The target is a Roadblock/LAMTOR2 domain-containing protein from Chondromyces.

Target sequence: MLERRTRRSSLPREAVSLLLEAAATRSGAQATALADHHGLLVGGAGHACDLEQLAALGTHRARLGPDPAPSDELLEAFTCGEDLYASPLGLGRDVYYLISLGARVRRHRDIEAGLLRILASS

The binder, a nanobody, starts as: QVQLVESGGGLVQAGGSLRLSCAASGFIKDSAVMHWYRQAPGKEREWVAAIDKKIGRTHYADSVKGRFTISRDNAKNTVYLQMNSLKPEDTAVYYCNVAWFGYYAELEQYWGQGTQVTVSS

This is the structural model for those sequences.
Amino acid sequence: MLERRTRRSSLPREAVSLLLEAAATRSGAQATALADHHGLLVGGAGHACDLEQLAALGTHRARLGPDPAPSDELLEAFTCGEDLYASPLGLGRDVYYLISLGARVRRHRDIEAGLLRILASS
Amino acid sequence: QVQLVESGGGLVQAGGSLRLSCAASGFIKDSAVMHWYRQAPGKEREWVAAIDKKIGRTHYADSVKGRFTISRDNAKNTVYLQMNSLKPEDTAVYYCNVAWFGYYAELEQYWGQGTQVTVSS
């Protein structure tokens, strides 16, 4: 049970991370992450950033919704002045969060289809 | 439980320097960001500087860039603020803050009691 759960998590993380690296490069994002509905890192790319923290931060921000802005102090403290982009992403029956720093990752059908294929095959 | 204790505040003439310390006790997650904030009388608390505990990436408010340097010593669970070229406008109570995201991406943060910095002209 633990062994199967661990293998599934490891395999999707590598594949998601490769897909997101390409998307971040095309969009000019400094870092990107995909988070599950708990805010846990599924996969990500970027070297100047703690990706687990980015996943949690972006999930937190996305839950606040579009109306209230978080305080500038919170964003400055965690993003070090970079623009944070976070939005929910429905993949099949599940909700994830797509998060990036510096630029928004463009949500192409190919990105969503690729992520769905990777996550559904586990 | 995390407890934060600031020290190093005091009275200094404009153009002088001070070094603040913030000693933390208790568990601090590796993904934590450690911060300095300040609050002048009659004003809102403002963020001053941050340092990532794990990576060591730093960031500064525009008002202190080039004058203040944040650093940390993870072995001592301590964060520092070197304040150079001090101005009367830097007069404030300086607070240490440590924050990270816990379970369900909930923000956890802890504050010190503050240390007074007074810069006379």
């Amino acid at each position: 049970m633990l062994e199967r759960r661990t293998r599934r998590s490891s395999l999707p993380r590598e594949a998601v991370s490769l897909l997101l690296e390409a998307a971040a490069t095309r969009s000019g994002a400094q870092a990107t992450a995909l988070a599950d509905h708990h805010g846990l890192l599924v996969g990500g790319a970027g070297h100047a950033c703690d990706l687990e923290q980015l996943a949690a931060l972006g999930t937190h921000r996305a839950r606040l919704g579009p109306d209230p802005a978080p305080s500038d102090e919170l964003l400055e403290a965690f993003t070090c002045g970079e623009d944070l982009y976070a939005s929910p992403l429905g993949l099949g029956r599940d909700v994830y969060y797509l998060i990036s720093l510096g630029a928004r990752v463009r949500r192409h059908r190919d990105i969503e289809a690729g992520l769905l294929r990777i996550l559904a095959s586990s | 439980q995390v407890q934060l204790v600031e020290s190093g505040g005091g009275l200094v003439q404009a153009g002088g320097s001070l070094r603040l310390s913030c000693a933390a006790s208790g568990f601090i997650k590796d993904s934590a960001v450690m911060h300095w904030y300040r609050q002048a009388p009659g004003k809102e608390r403002e963020w001053v500087a941050a340092i990532d505990k794990k990576i060591g990436r730093t960031h500064y408010a525009d008002s202190v860039k080039g004058r203040f340097t944040i650093s940390r010593d993870n072995a001592k669970n301590t964060v520092y603020l070197q304040m150079n070229s001090l101005k009367p406008e830097d007069t404030a109570v300086y607070y240490c803050n440590v924050a990270w995201f816990g379970y369900y991406a909930e923000l956890e943060q802890y504050w010190g009691q503050g240390t007074q910095v007074t810069v006379s002209s």

The site spans helical target residues, including Gln53, Ala56, Leu57, His60, Leu74, Ala77 and Phe78, and loops carrying His38, Asp50, Arg63 and Cys80. Numbering is sequential along each chain and follows no antibody scheme.

Every structure and every rise or fall in binding here is computed, with no measurement to confirm it. Each mutant is compared with the parent sequence, the best design up to that point.

## Position 31

What happens when we change the binder's serine 31 to asparagine, in CDR1? The result is a predicted gain. Either residue forms a backbone hydrogen bond with the target's Gln53, so the contacts do not explain the difference. Asn31 joins the parent sequence.

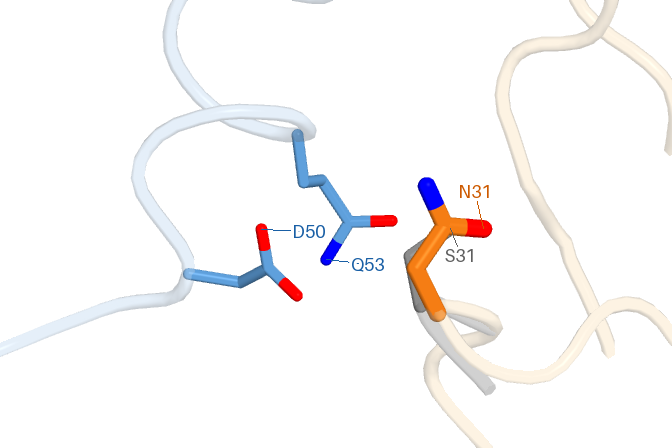
Serine 31 to asparagine near the target's Asp50 and Gln53, with the old side chain gray, the new one orange and target residues blue. These views use one predicted model apiece and draw its polar contacts as dashes; the discussion ignores those that don't recur across predictions.

## Positions 31 and 104

Suppose we return asparagine 31 to serine and change tyrosine 104 to leucine, in CDR3? The pair is predicted to impair binding. Leu104, like the tyrosine, rests against the target's His38 and keeps the backbone hydrogen bond to Arg63. Undoing the earlier gain could account for the loss, leaving leucine's effect uncertain.

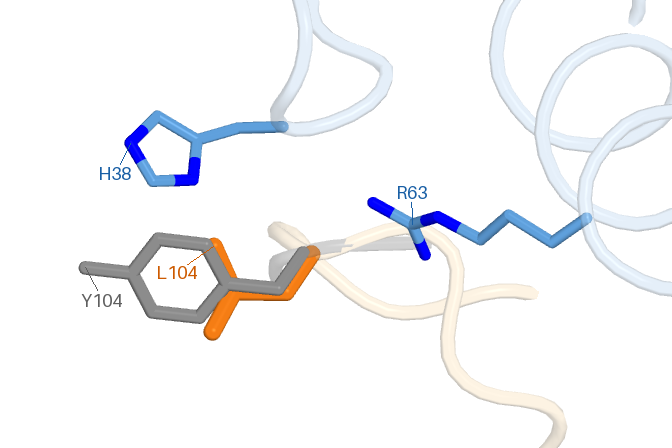
Tyrosine 104 to leucine beside the target's His38 and Arg63.

## Positions 52 and 104

How about aspartate 52 to glutamate, in CDR2, with tyrosine 104 to lysine? This is a predicted loss, and the mutant has no reliable modelled position on the target. Asp52 only grazes the target's Gln53 in the parent. Lysine would bring positive charge near the target's Arg63, a plausible source of repulsion, though neither swap is tested alone.

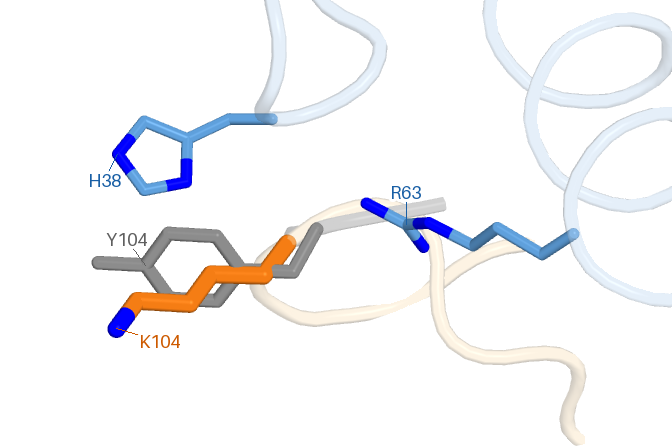
Tyrosine 104 to lysine, with the target's His38 and Arg63.

## Positions 97 and 101

What do we expect from asparagine 97 to serine with phenylalanine 101 to tyrosine? Binding is predicted to suffer, and the docking becomes uncertain. The parent's Asn97 merely brushes the target's Leu74, whereas Phe101 nestles among Ala56, Leu57, His60 and Phe78. A hydroxyl may be costly to bury in this mostly nonpolar pocket, although Ser97 could contribute.

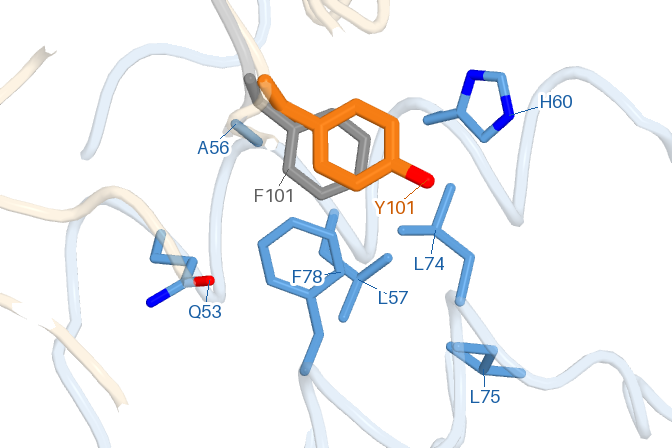
Phenylalanine 101 to tyrosine among target residues including Ala56, Leu57, His60 and Phe78.

## Positions 104 and 106

What if we change tyrosine 104 to aspartate and glutamate 106 to arginine? Together they are predicted to improve binding. Asp104 keeps the backbone bond to the target's Arg63, adds a salt bridge to it, and hydrogen-bonds to His38. Arg106 just reaches the target's Asp67, where glutamate had no lasting contact.

Elsewhere, the binder's Asn31 gains a hydrogen bond to Asp50 and Ala105 a backbone bond to His60, while His59 leaves Cys80 and Leu107 leaves Leu74. Better charge matching is a likely reason for the gain, and both swaps carry forward.

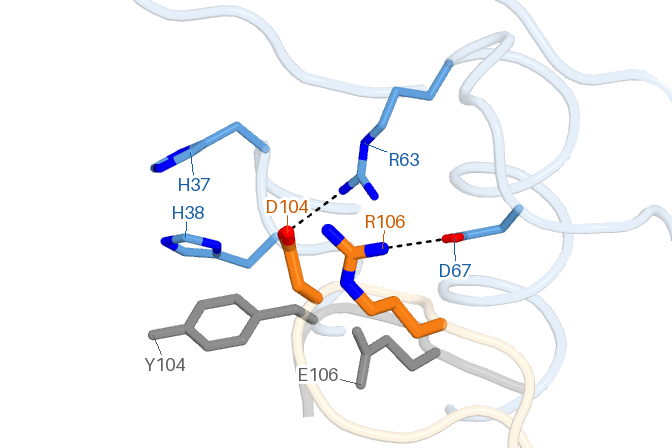
Tyrosine 104 to aspartate and glutamate 106 to arginine near the target's His38, Arg63 and Asp67.

## Positions 99, 106 and 107

Where do alanine 99 to tyrosine, arginine 106 to tyrosine and leucine 107 to arginine take us? To a large predicted loss, with no dependable model of the complex. In the parent, Ala99 lies against the target's Leu74, Leu107 against Pro70, and Arg106 near Asp67. Added bulk at 99 or charge at 107 could disturb the nonpolar packing.

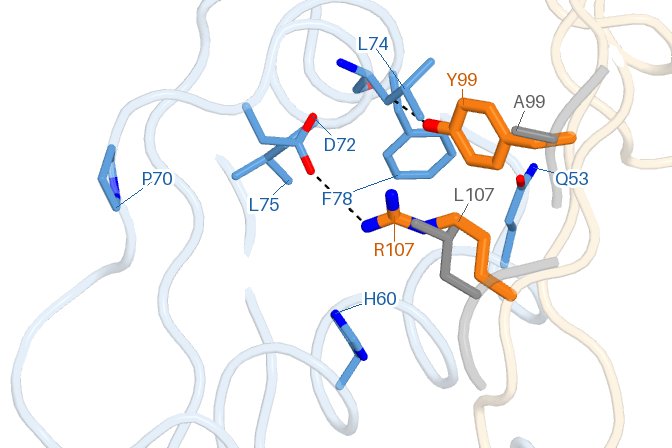
Leucine 107 to arginine and alanine 99 to tyrosine near the target's Pro70, Leu74 and Phe78.

## Positions 29, 99 and 105

How does a mutant fare with lysine 29 to arginine, alanine 99 to glycine and alanine 105 to isoleucine? It is predicted to impair binding severely, and its placement is unclear. The parent's Lys29 is peripheral, but Ala105 fits against the target's Ala56 and Thr59, with backbone hydrogen bonds to His38 and His60. Branched isoleucine may crowd that spot, while glycine removes the methyl group that meets Leu74.

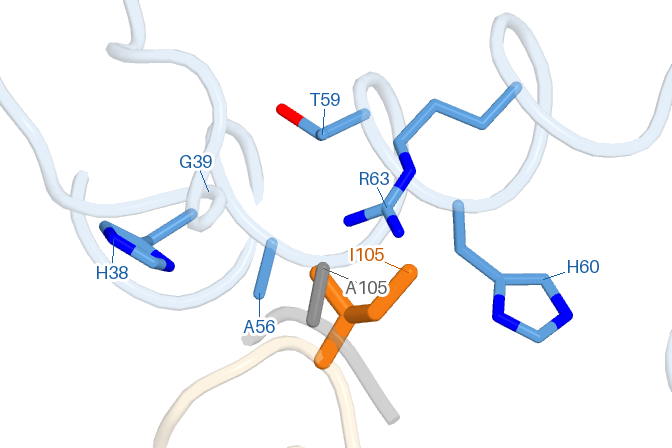
Alanine 105 to isoleucine among the target's His38, Ala56, Thr59 and His60.

## Positions 31, 57 and 104

What follows from asparagine 31 to isoleucine, arginine 57 to glutamine and aspartate 104 to leucine? A large predicted loss follows, without a trustworthy binding arrangement. Isoleucine's side chain cannot hydrogen-bond near the target's Asp50 and Gln53, and leucine cannot form a salt bridge with Arg63. Replacing Arg57, which leans on the target's Cys80, may matter too.

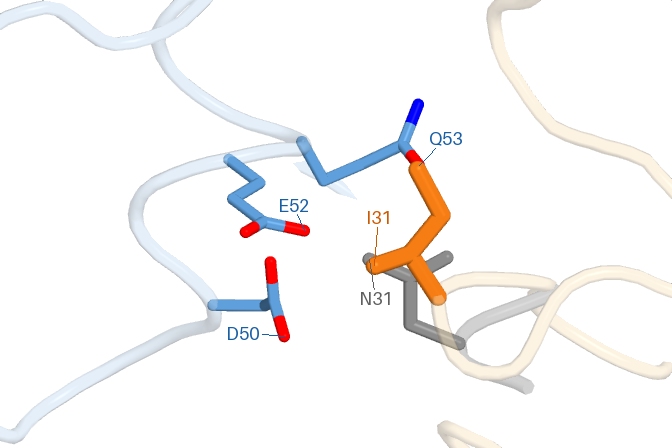
Asparagine 31 to isoleucine near the target's Asp50, Glu52 and Gln53.

## Positions 31 and 99

And asparagine 31 to tyrosine with alanine 99 to asparagine? Predicted binding falls sharply, and no convincing complex emerges. Tyrosine may be too bulky beside the target's Asp50 and Gln53, while Asn99 would put a polar amide against Leu74. Either could be responsible.

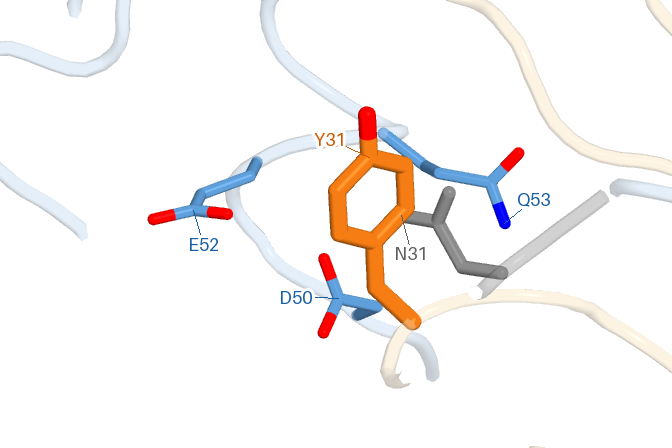
Asparagine 31 to tyrosine beside the target's Asp50, Glu52 and Gln53.

## Positions 57 and 99

What if arginine 57 to lysine accompanies alanine 99 to asparagine? This too is a large predicted loss with uncertain docking. Lysine preserves the positive charge near the target's Cys80. Because that swap is conservative and Asn99 recurs from the previous mutant, suspicion falls on the amide beside Leu74.

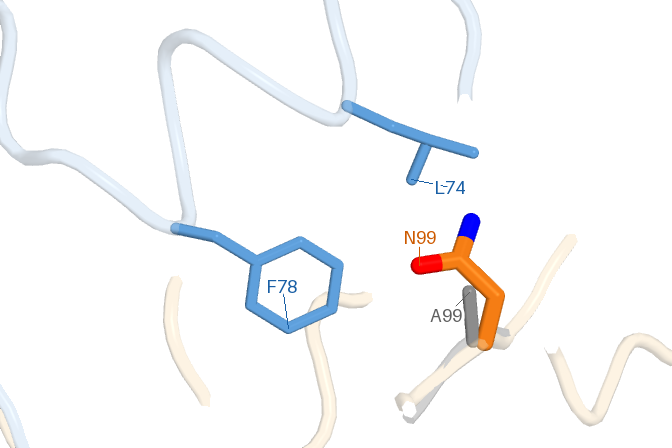
Alanine 99 to asparagine, laid onto the parent's pose near the target's Leu74 and Phe78.

## Position 100

What does tryptophan 100 to leucine do by itself? It is predicted to impair binding. Tryptophan skims the target's Gln53 and Phe78, and leucine skims only Phe78. The binder's Asn31 loses its hold on Asp50, while Asp52 gains a hydrogen bond to Gln53 and Leu107 meets Leu74 again. The effect may be indirect, through the way the loops sit.

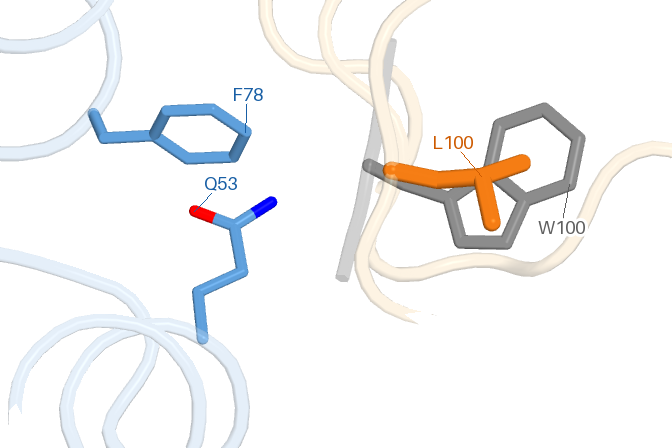
Tryptophan 100 to leucine near the target's Gln53 and Phe78.

## Positions 35 and 104

How should we judge histidine 35 to tyrosine, in CDR1, with aspartate 104 to leucine? The outcome is a large predicted loss. Tyr35 keeps histidine's contact with the target's Leu74, adds a hydrogen bond to its backbone and reaches Ala77. Leu104 still touches His38 and keeps the backbone bond to Arg63, but gives up the salt bridge and the hydrogen bond to His38. Those losses probably matter most, though Tyr35 is not cleared.

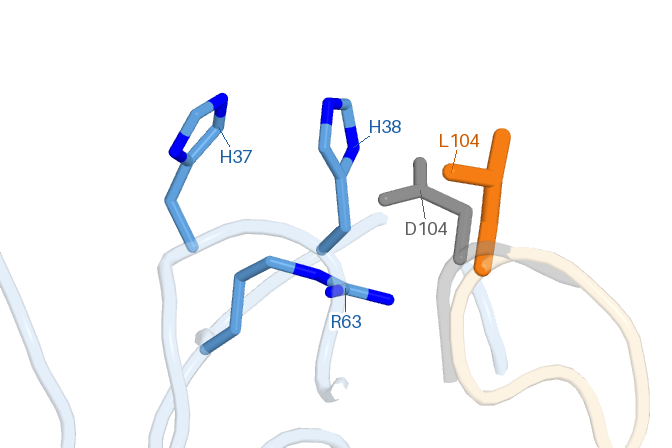
Aspartate 104 to leucine beside the target's His37, His38 and Arg63.

## Positions 31, 52 and 100

What comes of asparagine 31 to glycine, aspartate 52 to asparagine and tryptophan 100 to asparagine? The combination is predicted to improve binding. Gly31 gives up the hydrogen bonds to the target's Asp50 and Gln53, and Asn100 stays as marginal as tryptophan. Asn52, however, hydrogen-bonds to the backbone of the target's Ala77, where aspartate had no stable partner.

The binder's His59 also settles against Ala77 and Cys80, and Gln109 against Leu74. An amide can donate a hydrogen bond as a carboxylate cannot, which may help, but the credit is shared. All three swaps are kept.

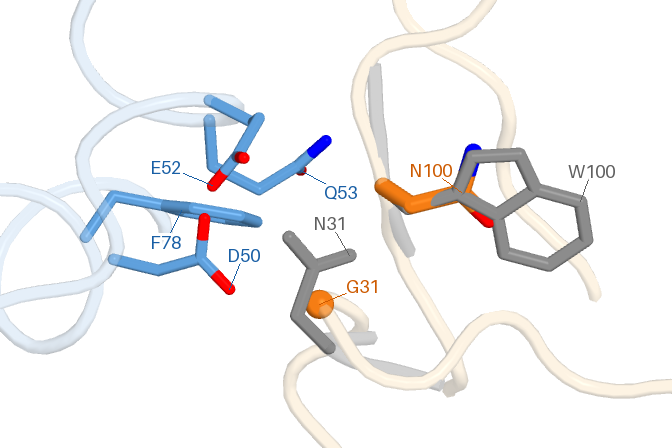
Asparagine 31 to glycine and tryptophan 100 to asparagine near the target's Asp50, Gln53 and Phe78.

## Positions 99 and 107

Now, what about alanine 99 to methionine with leucine 107 to isoleucine? They are predicted to impair binding greatly, leaving the complex poorly defined. The parent's Ala99 fits against the target's Leu74 and Phe78, and Leu107 against Pro70 and Leu74. Both replacements are nonpolar, so shape is the likelier problem, perhaps methionine's length.

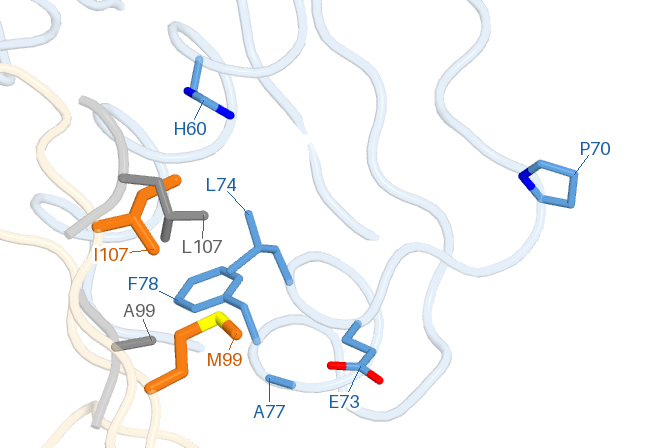
Leucine 107 to isoleucine and alanine 99 to methionine near the target's Pro70, Leu74 and Phe78.

## Positions 29, 30 and 31

What happens in CDR1 with lysine 29 to tyrosine, aspartate 30 to lysine and glycine 31 to serine? We get a large predicted loss. Positions 29 and 30 make no persistent target contact before or after. Ser31 and Asn100 actually gain hydrogen bonds to the target's Gln53, while Gln109 leaves Leu74. These contacts hardly explain so large a drop.

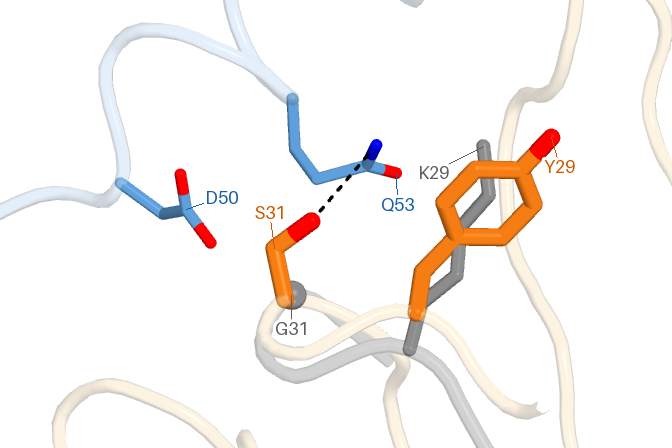
Glycine 31 to serine and lysine 29 to tyrosine, with the target's Asp50 and Gln53.

## Positions 57 and 107

What would arginine 57 to tyrosine do alongside leucine 107 to isoleucine? The pair gives a predicted gain, and both swaps are kept. Tyr57 retains the contact with the target's Cys80, extends over Glu76 and Gly81, and hydrogen-bonds to Glu76. Ile107 stays on Pro70 and trades Leu74 for His60. Neighbouring contacts shift too, with the binder's Asn52 reaching Cys80 and Lys54 reaching Asp50.

A ring with a polar tip seems to suit the surface around Glu76, though neither swap is isolated. Isoleucine's presence here also points to Met99 as the trouble in the earlier pairing.

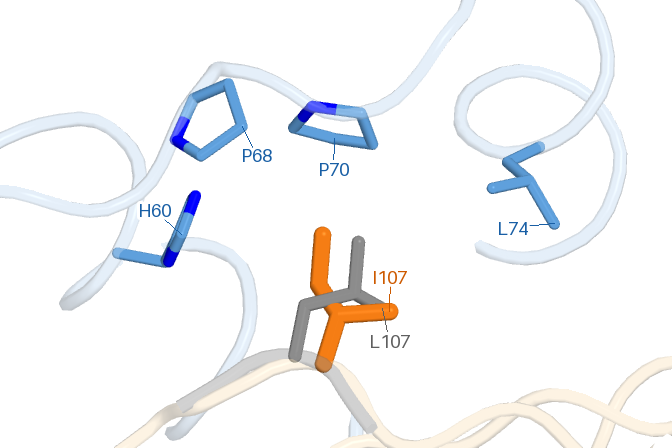
Leucine 107 to isoleucine among the target's His60, Pro68, Pro70 and Leu74.

## What the target asks for

That last mutant is the best overall, a large predicted gain over the start, with a confidently modelled interface.

Final sequence: QVQLVESGGGLVQAGGSLRLSCAASGFIKDGAVMHWYRQAPGKEREWVAAINKKIGYTHYADSVKGRFTISRDNAKNTVYLQMNSLKPEDTAVYYCNVANFGYDARIEQYWGQGTQVTVSS

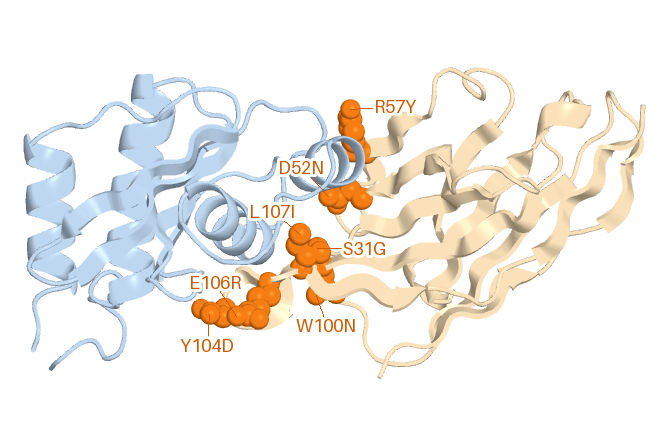
The final complex, with the target pale blue, the binder pale orange and side chains that differ from the start as orange spheres.

In CDR3, the predictions favor Phe101 in the pocket of the target's Ala56, Leu57, His60 and Phe78, a small Ala105 against Ala56 and Thr59, and a nonpolar Ile107 on Pro70. They also favor complementary charges: Asp104 for the target's Arg63 and His38, and Arg106, which in the final model forms a salt bridge with Asp67.

In CDR2, they favor Asn52 as a donor to the target's Ala77 backbone, aromatic Tyr57 over Glu76 and Cys80, and Lys54 opposite Asp50. The binder's Val33, His35, Trp47 and His59 cover the helix from Glu73 to Phe78. Positions 31 and 100 can do with little contact, as glycine and asparagine show.

The predictions argue against replacing Ala99, since every mutant that does so suffers a large loss, although always with other swaps. With the same caveat, they discourage leucine or lysine at 104, a hydroxyl on the ring at 101, and bulk at 31 or 105.